Nanobody mutations against nitrogen regulatory protein P-II 1

The target is nitrogen regulatory protein P-II 1 from Bacteroidota, one of a family of signalling proteins that regulate nitrogen metabolism.

Target sequence: MKKIEAIIRTARFEVIHKCVAALGVKFLTFYEVKGMGLEHAKVEKYRGVTYEPTFIPRTKLEIVVTEDLVEPVINCILNEGKTGEIGDGKIFITEVLEAYRIRNSDTGSDAL

Starting nanobody: EVQLLESGGGEVQPGGSLRLSCAASGSAISDGANSWYRQAPGKQREWVSTILLDGATLYAESVKGRFTISRDNAKNTLYLQMSSLRAEDTAVYYCARIEYDEDREVPYISYWGQGTLVTVKP

A model of the two together, with the target as the first chain:
Amino acid sequence: MKKIEAIIRTARFEVIHKCVAALGVKFLTFYEVKGMGLEHAKVEKYRGVTYEPTFIPRTKLEIVVTEDLVEPVINCILNEGKTGEIGDGKIFITEVLEAYRIRNSDTGSDAL
Amino acid sequence: EVQLLESGGGEVQPGGSLRLSCAASGSAISDGANSWYRQAPGKQREWVSTILLDGATLYAESVKGRFTISRDNAKNTLYLQMSSLRAEDTAVYYCARIEYDEDREVPYISYWGQGTLVTVKP
Repeated sequence: MKKIEAIIRTARFEVIHKCVAALGVKFLTFYEVKGMGLEHAKVEKYRGVTYEPTFIPRTKLEIVVTEDLVEPVINCILNEGKTGEIGDGKIFITEVLEAYRIRNSDTGSDAL
Repeated sequence: EVQLLESGGGEVQPGGSLRLSCAASGSAISDGANSWYRQAPGKQREWVSTILLDGATLYAESVKGRFTISRDNAKNTLYLQMSSLRAEDTAVYYCARIEYDEDREVPYISYWGQGTLVTVKP
């Protein structure tokens, strides 16, 4: 099992969600996050008053899938999340050693 | 019972073309997303392409621009048109049905075909 974590532009969430829903992903976890990086260091130079956003708002997605479905889901996120500009985000993939469904204690892939 | 049967494999020269078919029975292919996977000898099975419920298509980078996935709902058949074939495309090709049940929040592959061999001569 793999956990897919994607930090994406919030404006791209709806089209990314539509793509993974068309794969049959009925549920995903998402929430607002803030990032700090090189991009934000260059934003502050407007006209005598410098204010800098110390953080850049983004959306984080979390989806756990079996191995065979990792690539199609990543393909959805890449195709729909890309604008070509700095700040498009990143995808991280981590191994999930075990999963449990709280309702009935199903384990492994049966818990998904 | 859902069954998937691949056909259309064979030997081809580099640069050649093949069309793979996957005939489904026991349920409609329009009820879910459908995928092609391939496995070369000694390698892990890899994803090739998916056609989504709404008809949109996804491709692995290694095949993008050379392969085209499609379906014919009336014939209950999934296709993979392969062109500009290369030696590294040599593999057994499988079609797969992506499903979910009411107790799952994410999809899974419920059915695999037996596979059809594609050999691209060196």

The site on the target spans helical residues such as A22, L23, D68 and L69, strand residues V64 and V65, the loop from G24 to F27, and the C-terminal region from R101 onward. Numbering runs sequentially along each chain and follows no antibody scheme.

Every structure here is predicted, and every verdict on binding is computed from those structures rather than measured. Each mutant is made from, and compared with, the best design so far, called the reference.

1. Problem: What does Y to F at position 100, in CDR3, do to the starting nanobody? Solution: The mutation is predicted to be harmless, with no real gain, so the reference stays. Either ring rests against target G24 and K26, which suggests that the hydroxyl adds little here.

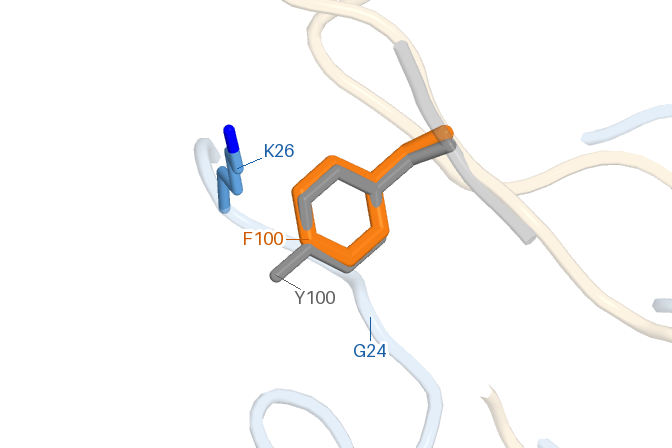
Y to F at position 100 beside target G24 and K26, with the old side chain gray, the new one orange and target residues blue. Here and below, any dashes link polar atoms that lie close in one sampled model; the text follows the consensus of the predictions, so the two can differ.

2. Problem: How does R to W at position 104, in CDR3, fare? Solution: It is predicted to be very harmful. Arginine forms a salt bridge with target D110, hydrogen bonds to the backbone of S109 and touches L112. Tryptophan cannot supply that charge, a possible cause, but the mutant has no reliably modelled pose to check.

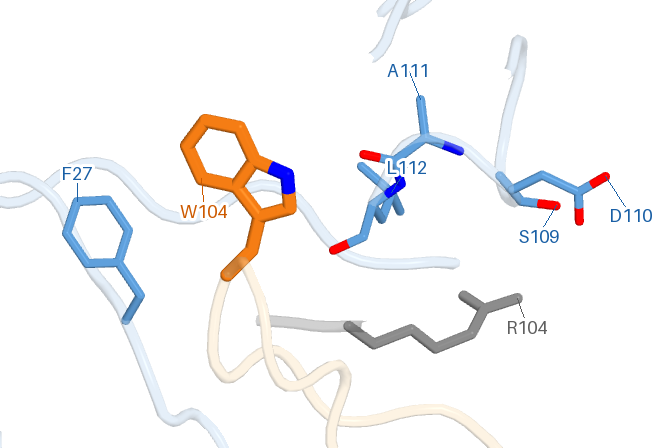
R to W at position 104, laid onto the reference pose, near target S109, D110 and L112.

3. Problem: What follows from G to A at position 32, in CDR1? Solution: This is predicted to be helpful, and the mutant becomes the reference. Neither residue holds a steady contact with the target. Neighbouring binder A33 now meets target L23, while CDR3 loses its salt bridge to target R103 and backbone hydrogen bonds to K26 and F27. Alanine may steady CDR1, being less flexible than glycine, but the contacts alone do not explain the gain.

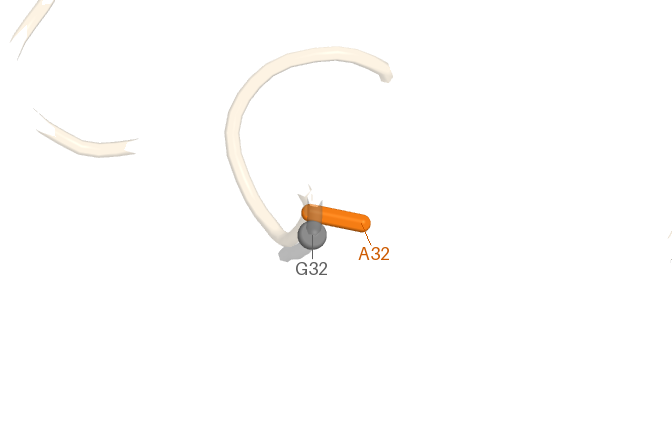
G to A at position 32, with no target residue near enough to draw.

4. Problem: And I to Q at position 98, in CDR3? Solution: The prediction is that it is very harmful. Isoleucine lies against target L69, whereas glutamine hydrogen bonds to the backbone of target L23. Polar contacts appear elsewhere, but binder A33 and L58 lose their packing. The new bonds apparently cannot repay the lost nonpolar contact.

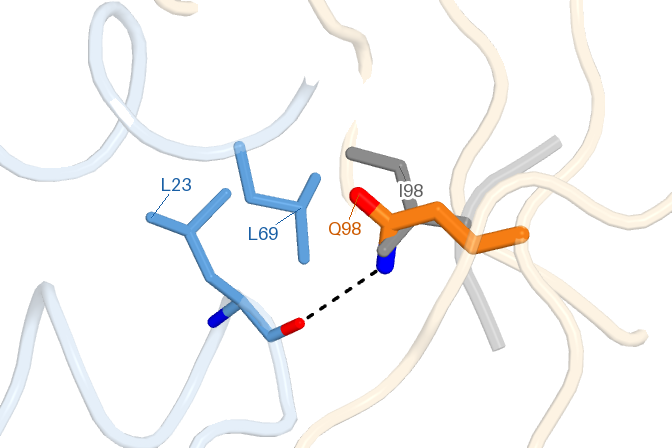
I to Q at position 98, with target L23 and L69.

5. Problem: What happens with V to K at position 106, in CDR3? Solution: Lysine is predicted to be very harmful. Valine sits against target V64, while lysine reaches instead to target S109 and L112, and binder A33 loses target L23. A long, charged side chain probably suits this hydrophobic strand poorly.

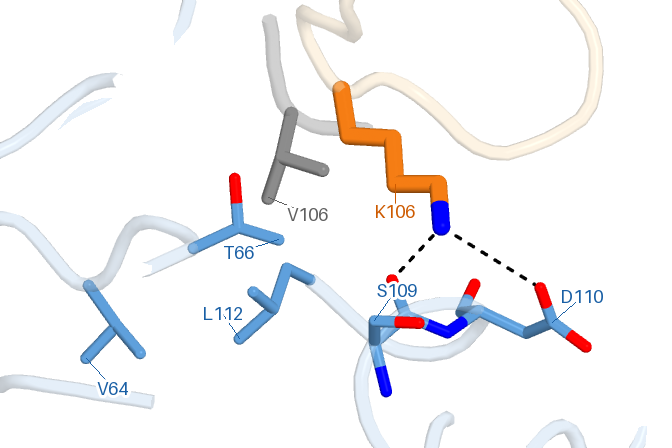
V to K at position 106, with target V64, S109 and L112.

6. Problem: Where does L to G at position 58, in CDR2, lead? Solution: This mutation is predicted to be severely harmful. Leucine covers target P72 and C76 along a helix. The mutant cannot be placed with confidence, but glycine has no side chain to offer, so lost packing is a reasonable inference.

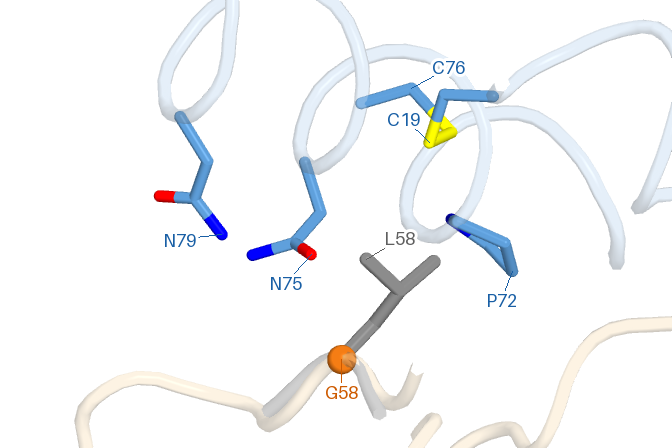
L to G at position 58, with target P72, N75 and C76.

7. Problem: What about D to E at position 103, in CDR3? Solution: Predicted to be helpful, it joins A32 in the reference. The aspartate's backbone hydrogen bonds to target R101, whereas glutamate has no persistent contact in this model. Binder P107 gains a backbone bond to target T66 and binder I109 meets target L69, while some packing on target G24, V25 and P72 goes. The benefit may come indirectly, from the loop settling differently.

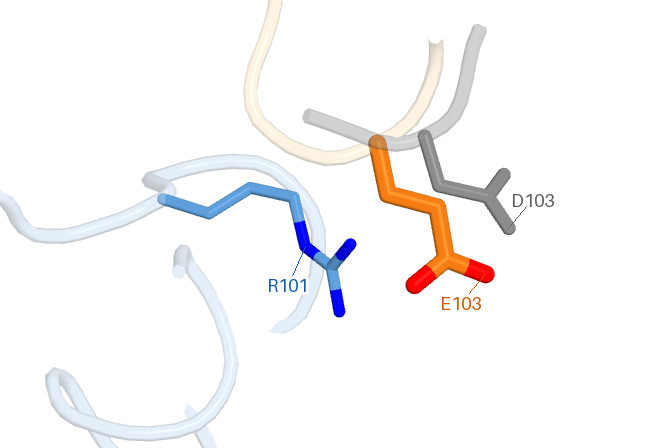
D to E at position 103, with target R101.

8. Problem: How does the design respond to P to L at position 107, in CDR3? Solution: Leucine is predicted to be helpful and is carried forward. It keeps proline's contacts with target V65, T66 and L69, adds packing on L23, G24 and V25, and forms a backbone hydrogen bond with V64. Binder Y100 and E102 also gain contacts with the target loop. Leucine likely fills the hydrophobic patch better, and it has the backbone NH that proline lacks for strand pairing.

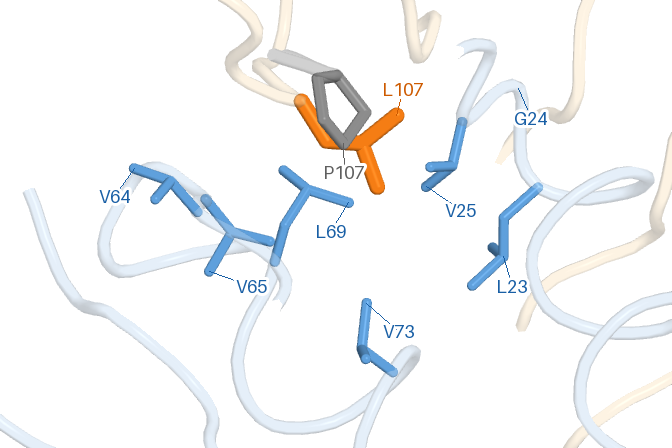
P to L at position 107, with target L23, G24, V25, V64, V65 and L69.

9. Problem: What comes of Y to K at position 100? Solution: It is predicted to be very harmful. In this reference, tyrosine lies along the target loop from G24 to F27. Lysine keeps the hydrogen bond to the backbone of target F27 but loses packing on K26 and F27, and binder E102 also leaves target K26. Since phenylalanine is tolerated in the starting design, the aromatic ring seems to be what matters.

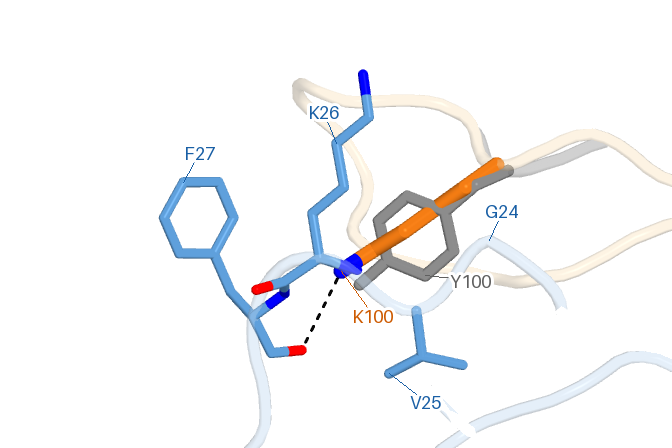
Y to K at position 100, with target G24, V25, K26 and F27.

10. Problem: What is the effect of L to R at position 53, in CDR2? Solution: The swap is predicted to be harmless, and the reference stands. Both residues make a backbone-to-backbone hydrogen bond with target A22. Arginine exchanges packing there for hydrogen bonds to the backbone of target A21 and A22, apparently an even trade.

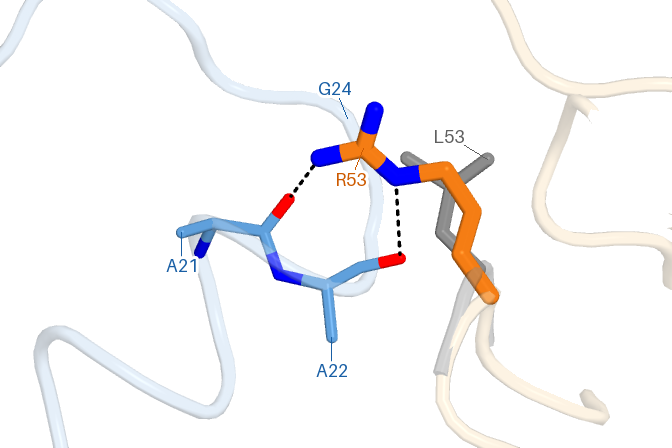
L to R at position 53, with target A21, A22 and G24.

11. Problem: How about Y to L at position 59, in CDR2? Solution: The prediction is neutral, so tyrosine stays. Either residue hydrogen bonds to target N75 through its own backbone, which probably explains why the ring is dispensable.

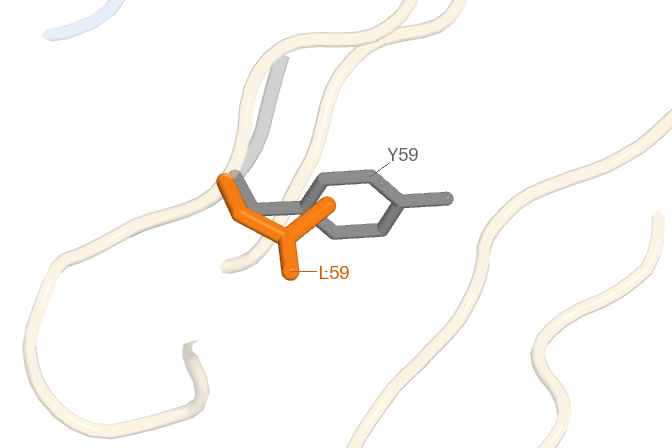
Y to L at position 59, with no target residue close enough to show.

12. Problem: What does A to I at position 33, in CDR1, bring? Solution: Isoleucine is predicted to be very harmful. It touches target L23 as alanine does, but binder L53 loses its packing on target A22, and framework R45 its salt bridge with target D68. The branched side chain may push the nanobody out of its seat.

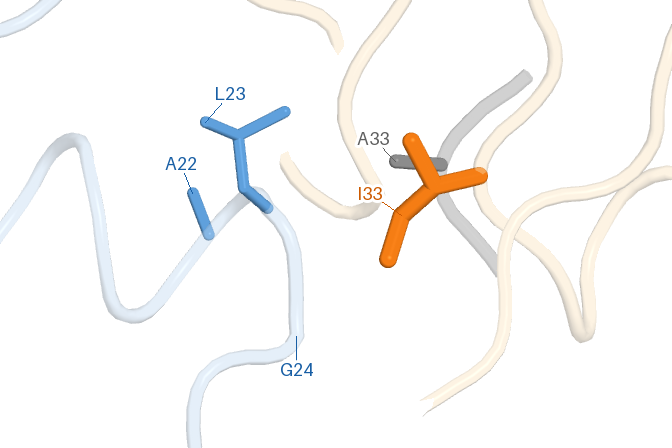
A to I at position 33, with target A22, L23 and G24.

13. Problem: And A to L at position 33? Solution: This too is predicted to be very harmful. Contact with target L23 persists, but binder L107 loses its backbone bond to target V64, even as hydrogen bonds form elsewhere. Leucine branches farther from the backbone than isoleucine, so bulk seems a likelier cause than the branch point.

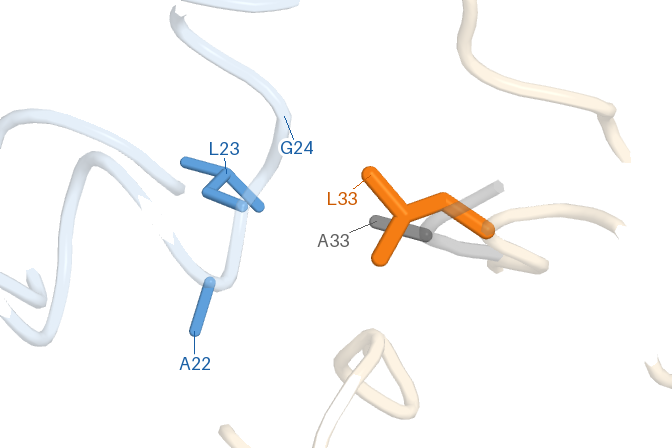
A to L at position 33, with target A22, L23 and G24.

14. Problem: What should we expect of Y to D at position 59? Solution: Aspartate is predicted to be harmless, leaving the reference unchanged. The backbone bond to target N75 survives, as it does with leucine, again suggesting that this side chain matters little.

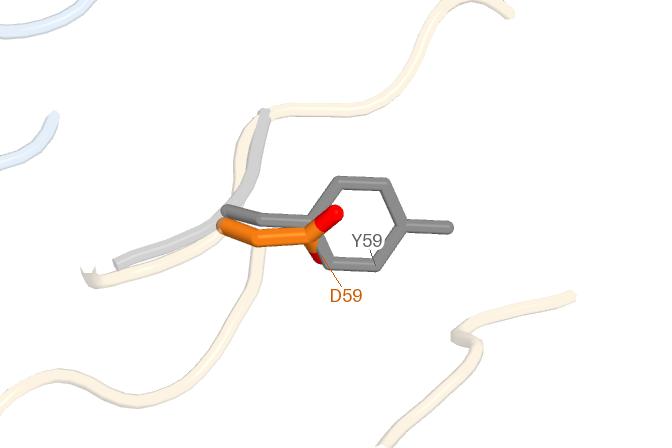
Y to D at position 59, with no target residue within drawing range.

15. Problem: How does D to N at position 54, in CDR2, turn out? Solution: It is predicted to be harmful. Aspartate only grazes target A22, while the neutral asparagine settles against it. Elsewhere binder R104 and I109 gain packing, but framework R45 loses its salt bridge with target D68. That loss may contribute, though the local contacts give no clear explanation.

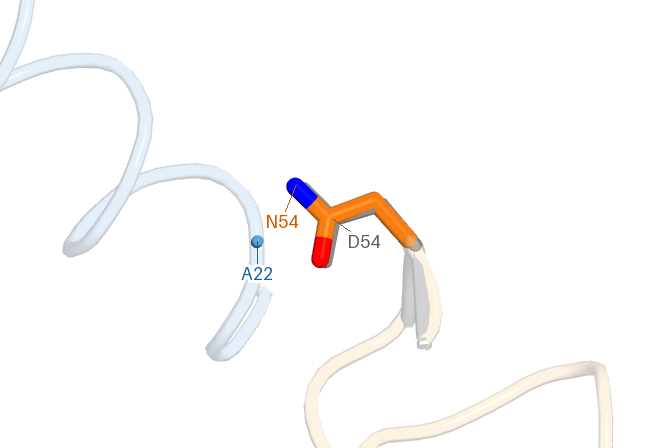
D to N at position 54, with target A22.

16. Problem: What happens with A to F at position 33? Solution: Phenylalanine is predicted to be very harmful. The ring extends beyond alanine's contact with target L23 to A22 and G24, while binder L53 loses its packing on target A22. It touches more of the target but probably crowds an already close fit.

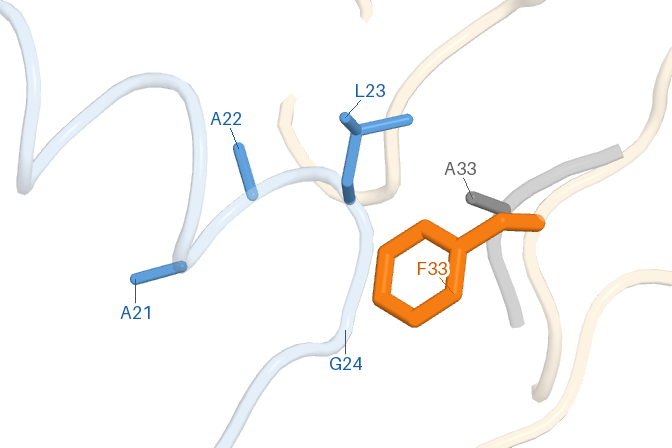
A to F at position 33, with target A21, A22, L23 and G24.

17. Problem: What of Y to H at position 108, in CDR3? Solution: Histidine is predicted to be harmless but no better, so it is not kept. Both rings lean on target T66, and either seems adequate. Nearby, binder R104 gains contacts with the target's tail while binder E105 loses target F27.

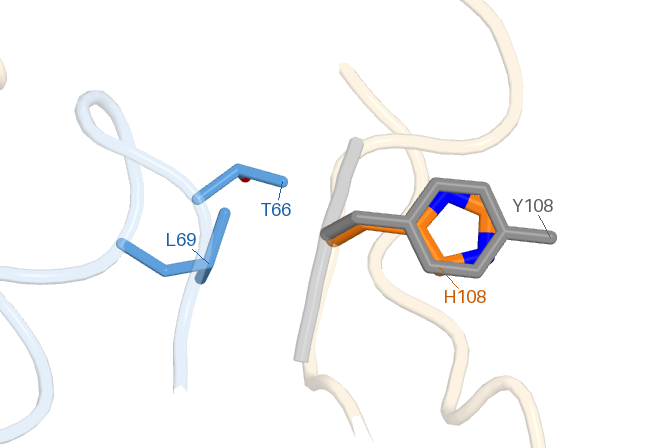
Y to H at position 108, with target T66 and L69.

18. Problem: How does L to W at position 52, in CDR2, compare? Solution: The mutation is predicted to be severely harmful. Tryptophan keeps leucine's contacts with target A22 and L23, reaches C19 and C76, and hydrogen bonds to the C19 backbone. However, binder Y59 loses its backbone bond to target N75, suggesting that the large ring shifts CDR2 along the helices.

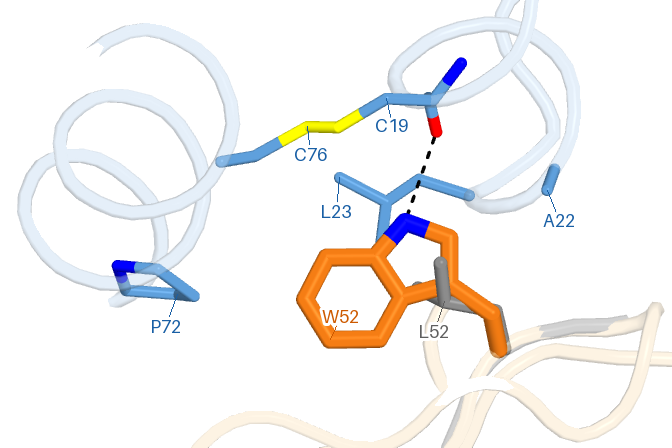
L to W at position 52, with target C19, A22, L23 and C76.

19. Problem: What results from A to D at position 33? Solution: Aspartate is predicted to be very harmful. Alanine rests on target L23, while the mutant yields no dependable pose. A charge beside that leucine is probably costly, and aspartate, like the other replacements here, is larger than alanine.

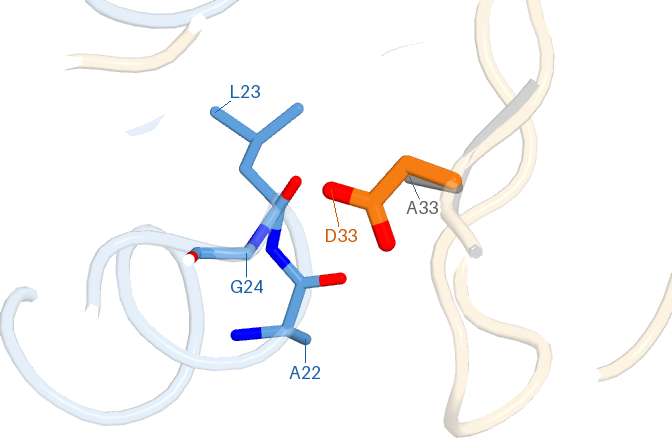
A to D at position 33, laid onto the reference pose, near target A22, L23 and G24.

The best design in the series is mutant 8, which carries G to A at position 32, D to E at position 103 and P to L at position 107. It ranks far above the start in predicted binding, and its interface is modelled with confidence.

Final sequence: EVQLLESGGGEVQPGGSLRLSCAASGSAISDAANSWYRQAPGKQREWVSTILLDGATLYAESVKGRFTISRDNAKNTLYLQMSSLRAEDTAVYYCARIEYDEEREVLYISYWGQGTLVTVKP

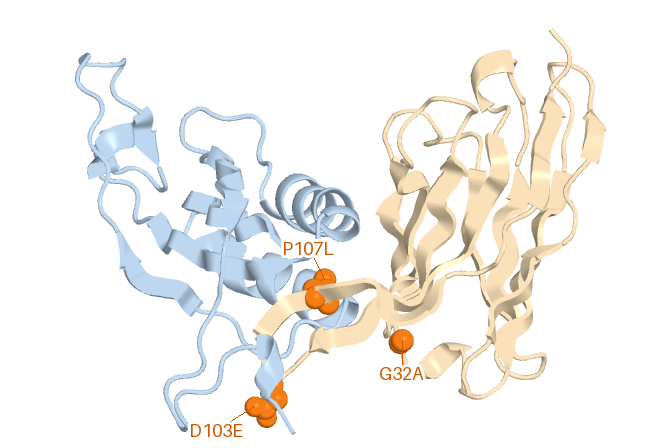
The final complex, with the target pale blue, the binder pale orange and the side chains that differ from the start as orange spheres.

What does this target want from a binder? The predictions favor a hydrophobic CDR3, with I98 against target L69, V106 against the target strand, and L107 covering target L23, V25, V65 and L69 while pairing its backbone with V64 and T66. They also favor an aromatic ring at binder position 100, leucines at 52 and 58 against the helices, and alanines at 32 and 33. Framework Y37, R45 and W112 meet target D68, and framework W47 lies on the same helix, though no mutant tests them.

At the binder's acidic positions, the predictions prefer aspartate to asparagine at 54 and glutamate to aspartate at 103. That glutamate forms salt bridges with target R101 and R103 in the final model, although not in mutant 7. Binder positions 53, 59 and 108 tolerate the replacements tried.

The predictions argue against bulk or charge at binder position 33, tryptophan at 52 or in place of R104, glycine at 58, glutamine at 98, and lysine at 100 or 106. They favor side chains that fit while leaving their neighbours well seated, since extra contacts alone do not ensure better predicted binding.